The site on the TfoX N-terminal domain-containing protein posed a problem of mixed chemistry. Its strands and loops presented methionines and aromatic rings alongside charged side chains, so a binder had to cover nonpolar surface while accommodating groups that favor water. The target sequence was: MPYDPHLADLMRDALKRRKGISEKKMFGGFCWMLNGNMLCGVEVGRFMFRVGKDLEAEALTRPGAVVIDFNGRRMGGMVWVEADACIETGLKDWISFAAQFAGSLPPK

The starting binder was a nanobody with the sequence: EVQLQASGGGLVQPGGSLRLSCAASGIDVDDLVNSWYRQAPGKQREVVATIVGDFMIDYQDSVEGRFTISRDMAKNTVYLQMNSLKPEDTAVYFCNAGYLYSGGPGYWGQGTQVTVSS

Folding the sequences together gives this model.
């Protein structure tokens, strides 16, 4: 299943001035890595952010954020965020929030 | 055509080890959520281990510490190393691969029988 090209372009624009960013085609869509560690992704209609388990509860208080389940298993430390809610509340703010976790990891 | 080929099952004594392999063709295991499931006689199929990219691995409580899921991306293969096998591990084991965003069933390999008997 492809990703939404408009959402991917929005993410690219939001990330364009951040150092250490690379793109990777993954999970049937696009993901962006910060120093080789997964930071965020895009799918149809929503963004994915990797926030880590310690910040997950805080992330879920934000508008449009929901847990990720795969085949009945919760993917801890990652959230889906509805694109409309994310754009309205600030895509760059979400990126900065997720970068707290990904930026703390050893570079790969 | 996407194919998953599971192998490595067999008969083993309690305490023994087996390594299951799931070779993929037509799709890149790095793009997927890869899981091993098992189904014992008279029971529902249950997830045993899951690996997501290079950043998340999860195990069923009953196998944690004994089973290890891993990937060899050069061979496009997912492994399940099963140590300290118990009779209750007896089941048909299946590999599954799917996209993270999809709620559908993904791709399934054919099962491989693991029998742990005294």
């Amino acid at each position: 299943m492809p990703y939404d090209p408009h959402l991917a372009d929005l993410m690219r624009d939001a990330l364009k001035r951040r150092k250490g960013i690379s793109e990777k085609k993954m999970f049937g869509g696009f993901c962006w890595m910060l120093n080789g560690n997964m930071l965020c992704g895009v799918e149809v209609g929503r963004f994915m952010f990797r926030v880590g388990k310690d910040l997950e509860a805080e992330a879920l208080t934000r508008p449009g954020a929901v847990v990720i389940d795969f085949n009945g298993r919760r993917m801890g430390g990652m959230v889906w965020v509805e694109a409309d809610a994310c754009i309205e509340t600030g895509l760059k703010d979400w990126i900065s929030f997720a970068a707290q976790f990904a930026g703390s990891l050893p570079p790969k | 055509e996407v194919q998953l080929q599971a192998s490595g099952g067999g008969l083993v004594q309690p305490g023994g080890s087996l390594r299951l392999s799931c070779a993929a063709s037509g799709i890149d295991v790095d793009d997927l959520v890869n899981s091993w499931y098992r189904q014992a006689p008279g029971k529902q199929r249950e997830v045993v281990a899951t690996i997501v990219g290079d950043f998340m691995i999860d195990y069923q409580d009953s196998v944690e510490g004994r089973f290890t899921i891993s990937r060899d991306m050069a061979k496009n293969t997912v492994y399940l190393q099963m140590n300290s096998l118990k009779p209750e591990d007896t089941a048909v084991y299946f590999c599954n691969a799917g996209y993270l965003y999809s709620g559908g069933p993904g791709y399934w390999g054919q099962g491989t029988q693991v029998t742990v008997s005294s």

All structures and outcomes were computed rather than measured, with effects on binding inferred from models of the complex. Residues were numbered sequentially along each chain, not by an antibody scheme. Each round altered the baseline, meaning the best design up to that point.

In round 1, the Y101N variant of the binder lost predicted affinity. Y101, in CDR3, had rested against target F27, E43 and W80, whereas the asparagine could not be placed reliably. A small polar amide was probably a poor substitute for a ring on this partly aromatic surface.

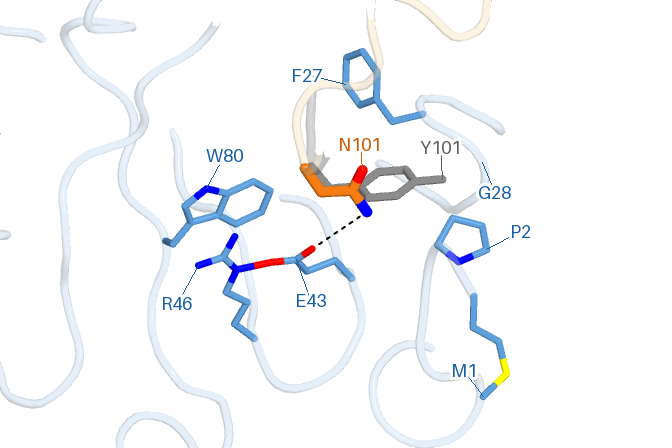
Y101N is shown near target F27, E43 and W80, with the old side chain gray, the new one orange and target residues blue. Here and below, any dashes link polar atoms that lie close in one sampled model; a bond that most other predictions lack is treated as absent in the text.

For the V33I variant in round 2, the interface was predicted to bind essentially no differently. In CDR1, valine had touched target F70, and the longer isoleucine also reached F27 and M75. The added nonpolar contact brought no evident benefit, and valine was retained.

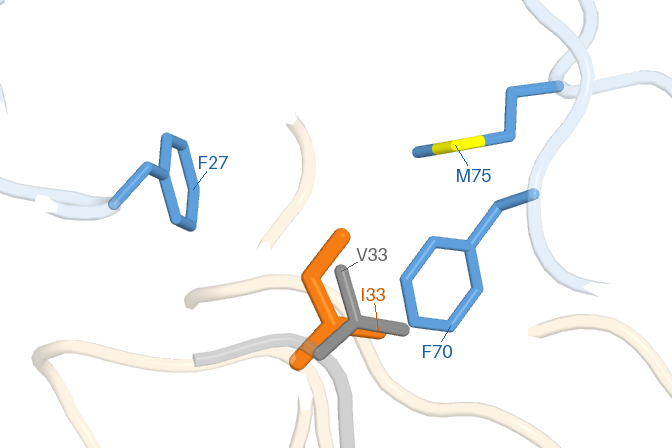
V33I is shown with target F27, F70 and M75.

Judged against the baseline, the modelled hold of the L100P variant in round 3 was neither firmer nor looser. The CDR3 leucine had met target F27, F70 and M75, of which proline kept only F27. Binder F55 also parted from target R50, and binder Y101 from target F27. These losses did not explain the neutral result, and leucine stayed.

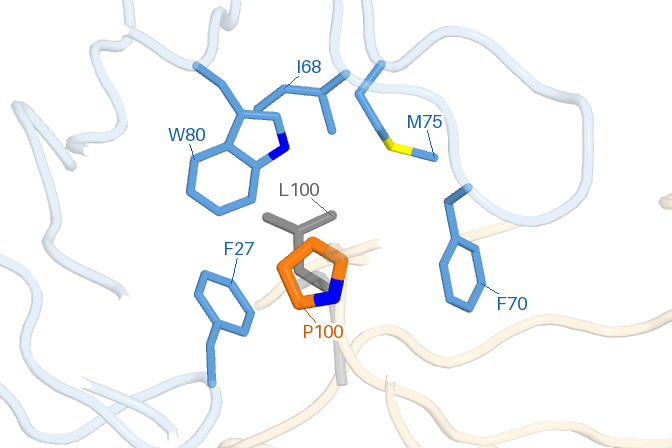
L100P is shown with target F27, I68, F70, M75 and W80.

Under S102G in round 4, predicted affinity held steady. The CDR3 serine had no consistent partner, while glycine formed a hydrogen bond through its backbone to target E43, and binder Y101 gained contact with target M48. Greater loop flexibility may have offset these additions. The change was not kept.

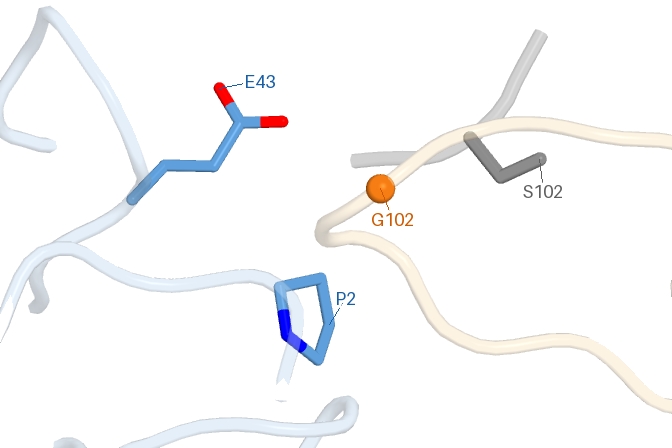
S102G is shown with target P2 and E43.

Round 5 combined G98A and Y101F: a better binder by prediction, and the new baseline. Binder residue 98 only grazed target F70 before and after. F101 kept the tyrosine's contacts with target F27, E43 and W80 and added G28, G29, C31 and M48, while the backbones of binder L100 and F101 both hydrogen-bonded to that of target F27. Removing the hydroxyl plausibly let the ring settle into a largely nonpolar pocket, although this round could not separate the two changes.

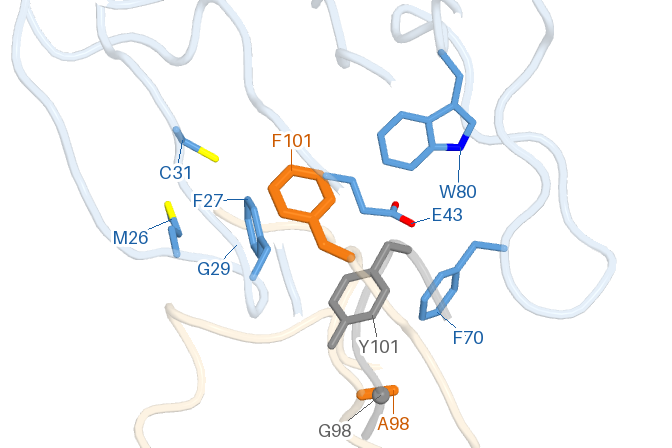
G98A and Y101F are shown with target F27, G29, C31, E43, F70 and W80.

In round 6, the variant carrying F101Y and S102I kept its predicted affinity and was not adopted. Tyrosine lost target G28 and C31 but hydrogen-bonded to the backbone of target F30 and V42, and isoleucine lay against target P2, which serine had only brushed. Binder A98 and L100 gained packing, while hydrogen bonds from binder Y37 to target N71 and from binder L100 to target F27 disappeared. The hydroxyl seemed tolerable here, though I102 may have masked a cost.

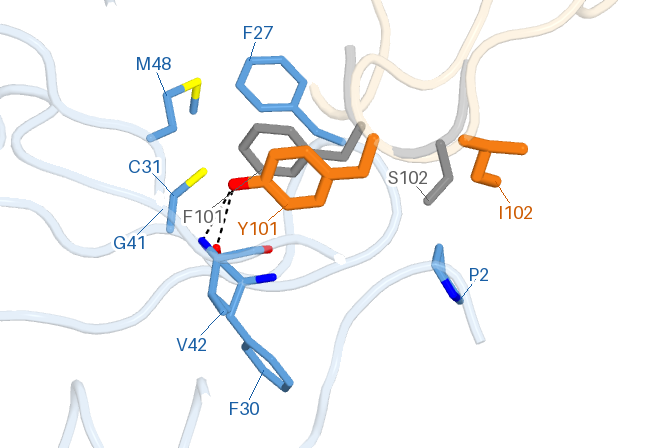
F101Y and S102I are shown with target P2, F27, F30, C31, V42 and M48.

For the F55L variant in round 7, the modelled interface bound about as well as before. In CDR2, leucine preserved the ring's contacts with target F27, M38 and R50 and added M78, although the salt bridge from binder D30 to target K24 was lost. Aromaticity appeared unnecessary here, but with no gain F55 remained.

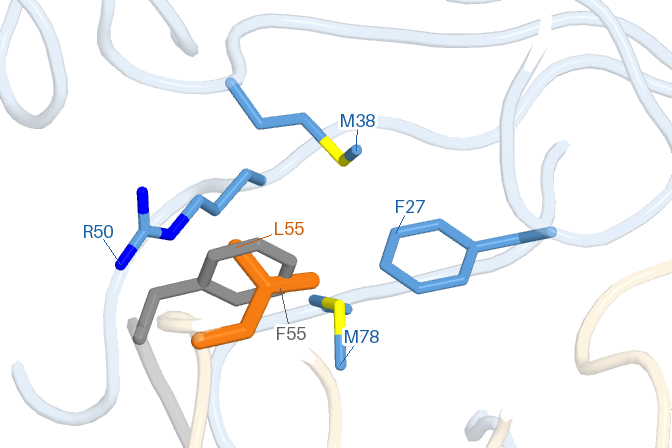
F55L is shown with target F27, M38, R50 and M78.

Relative to the baseline, the S102A variant of round 8 had much the same predicted hold. Alanine sat more fully against target P2 than serine had and made a backbone hydrogen bond to target E43. As with glycine, that bond brought no apparent advantage, and serine was kept.

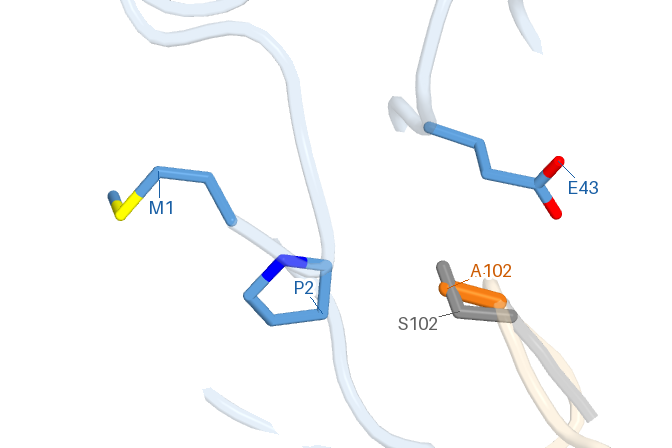
S102A is shown with target M1, P2 and E43.

Under D58Q in round 9, computed affinity stayed level. The CDR2 aspartate had formed a salt bridge with target R73, whereas neutral glutamine hydrogen-bonded to the backbone of target R74. One polar interaction apparently replaced another, and the baseline stood.

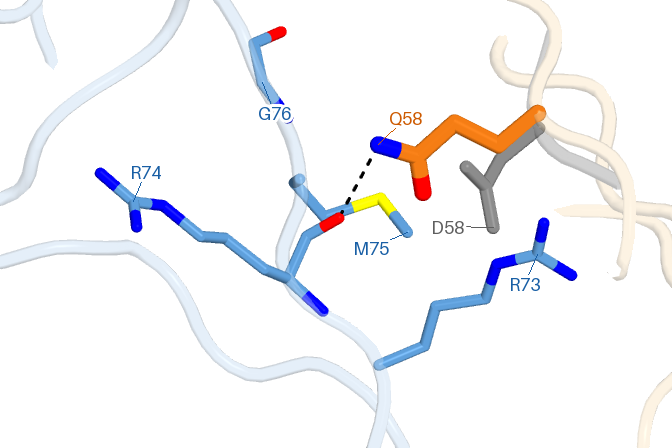
D58Q is shown with target R73, R74, M75 and G76.

Round 10 introduced F101I: a worse binder by prediction. Isoleucine retained the backbone hydrogen bond to target F27 and much of the packing, but lost target G28 and C31. New contacts from binder L100 and S102 did not compensate. A branched side chain probably filled the pocket less well than a flat ring, and F101 was retained.

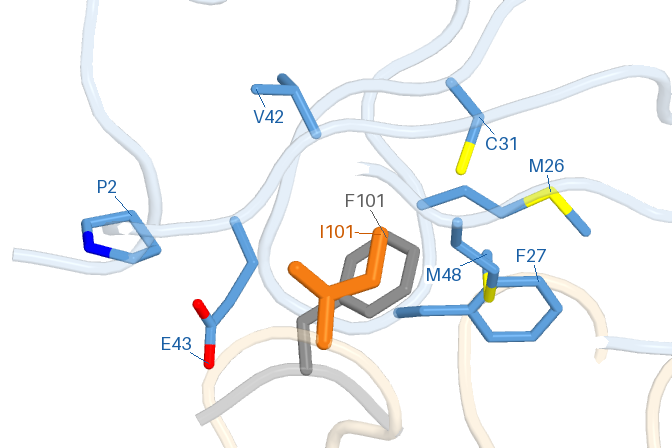
F101I is shown with target F27, C31, V42, E43 and M48.

In round 11, the F55I variant maintained its computed affinity without displacing the baseline. Like leucine, isoleucine kept target F27, M38 and R50 and reached M78, and it also made a backbone hydrogen bond to R50. This again suggested that the patch accepted hydrophobic side chains of differing shape.

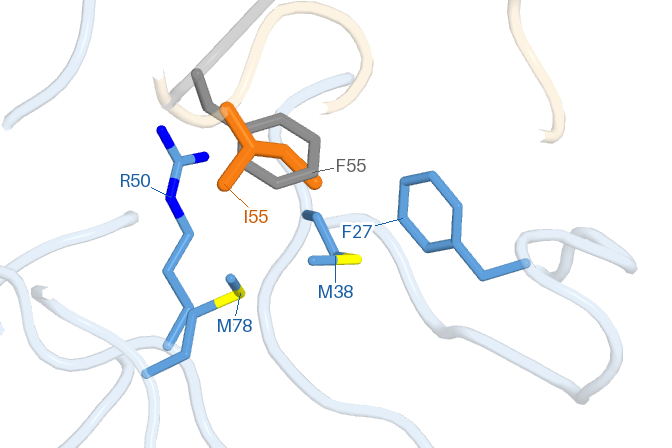
F55I is shown with target F27, M38, R50 and M78.

For the D58E variant in round 12, the interface was expected to bind no differently. The longer acid paired with target K53 in place of R73. Binder D54 gained a backbone hydrogen bond to target K108, while binder D30 and Y37 lost their links to target K24 and N71, respectively. These polar contacts seemed exchangeable, and aspartate stayed.

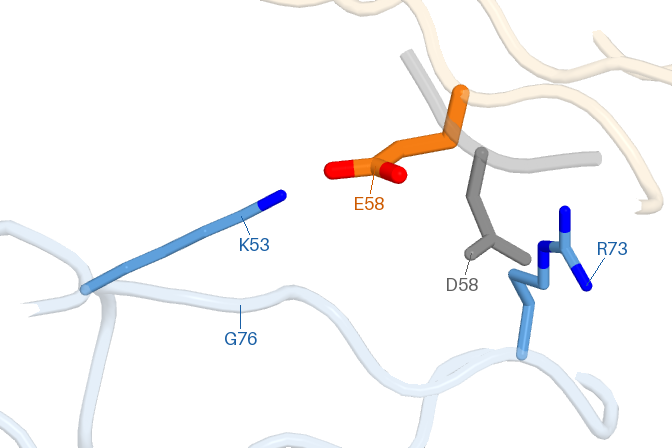
D58E is shown with target K53, R73 and G76.

Compared with the baseline, the predicted hold of the V52M variant in round 13 was firmer. In CDR2, valine had touched target F27 and M75, whereas methionine lay against F27, M38 and M78. Its long, flexible side chain probably fitted this methionine-rich surface more closely. Binder D31, Y37 and D54 gained hydrogen bonds involving backbone atoms, although binder D30 lost its salt bridge and binder L100 its packing against target F27. V52M was carried forward.

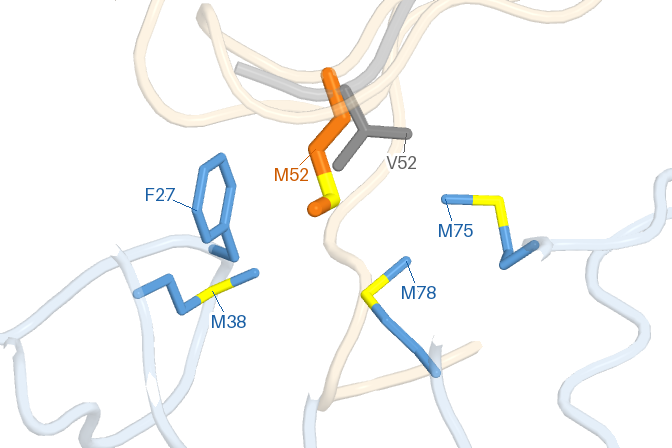
V52M is shown with target F27, M38, M75 and M78.

Under S35Y and Y99E together in round 14, predicted affinity went down. In CDR1, serine had made no lasting contact, and tyrosine merely skimmed target F70, N71, R73 and M75. In CDR3, glutamate met target F27 and G28 as Y99 had, but binder D31 lost its hydrogen bond to target F27, and binder F55 and F101 lost some packing. A charge beside the target's phenyl ring or added bulk at binder position 35 could have been responsible. Neither change was kept.

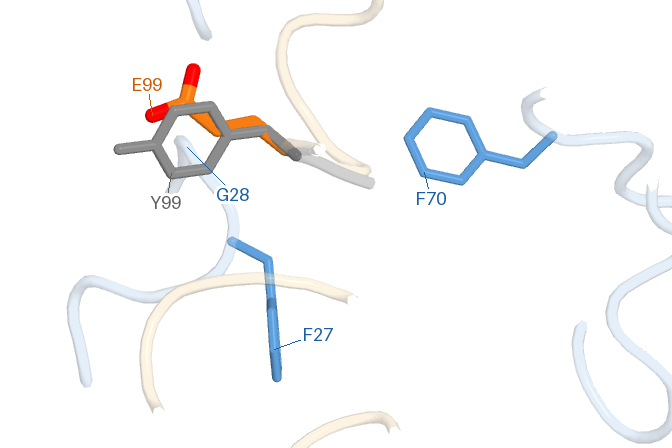
Y99E is shown with target F27, G28 and F70.

Round 15 paired A98G with F101Y: a weaker binder in the model, leaving the baseline in place. Glycine gave up most of alanine's contact with target F70. Tyrosine hydrogen-bonded to the backbone of target F30 but lost C31, G41 and M48. This reversal agreed with round 5, again without separating the two positions.

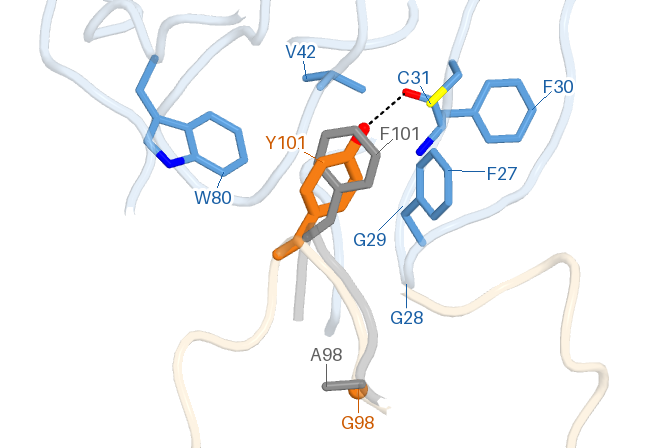
A98G and F101Y are shown with target F27, G29, F30, C31 and W80.

In round 16, the M56Y variant gained predicted affinity and became the baseline. The CDR2 methionine had contacted target M75, while tyrosine covered both M75 and M78 and hydrogen-bonded to the backbone of target G76. Binder T50 also gained a hydrogen bond to target R73, though binder F55 lost its packing against target R50. A ring with a polar tip likely suited methionines bordered by accessible backbone.

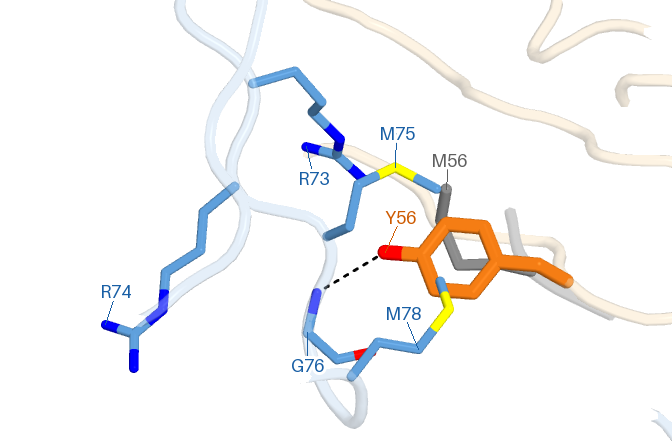
M56Y is shown with target R73, M75, G76 and M78.

For the F101Y variant in round 17, the interface was predicted to bind worse. Phenylalanine had occupied the pocket lined by target F27, C31, M48 and W80, whereas tyrosine touched only target P2 and E43 and lost the backbone hydrogen bond to F27. Binder Y37 and T50 also lost hydrogen bonds. Made alone, this change suggested that the hydroxyl was hard to accommodate, even though it had been tolerated alongside S102I in an earlier baseline. F101 was retained.

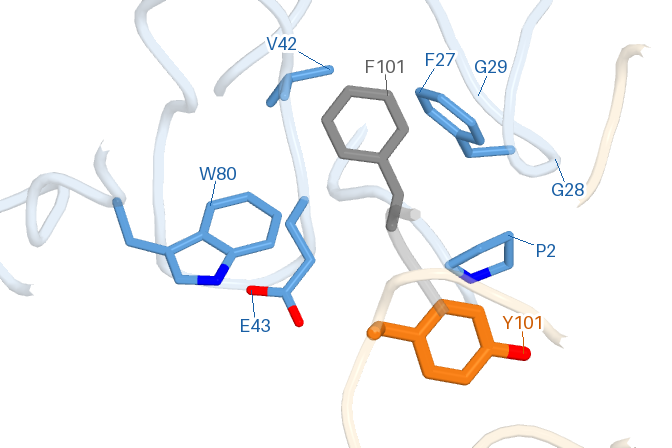
F101Y is shown with target P2, F27, G29, E43 and W80.

The best design was therefore that of round 16, carrying V52M, M56Y, G98A and Y101F. It was predicted to bind far better than the starting nanobody, with moderate confidence in the modelled interface. Its sequence was: EVQLQASGGGLVQPGGSLRLSCAASGIDVDDLVNSWYRQAPGKQREVVATIMGDFYIDYQDSVEGRFTISRDMAKNTVYLQMNSLKPEDTAVYFCNAAYLFSGGPGYWGQGTQVTVSS

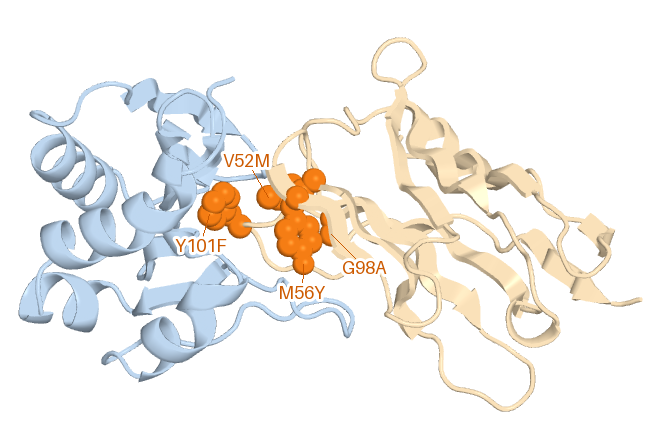
The final complex is shown with the target pale blue, the binder pale orange and side chains that differ from the start as orange spheres.

Overall, the predictions favored a binder that engaged target F27 from both CDR2 and CDR3. In CDR3, they favored phenylalanine at position 101 for the pocket lined by target C31, M48 and W80, with backbone hydrogen bonds to target F27. Binder A98 accompanied this gain but was never tested alone. In CDR2, they favored a flexible hydrophobic methionine at 52 against target M38 and M78, and a tyrosine at 56 that covered target M75 and M78 while bonding to nearby backbone. Binder position 55 accepted each large hydrophobic residue tried and 58 each acid or amide, while the single changes at 33, 100 and 102 offered no advantage. The predictions disfavored asparagine, isoleucine and, in most settings, tyrosine at binder position 101, as well as the pairing of S35Y with Y99E.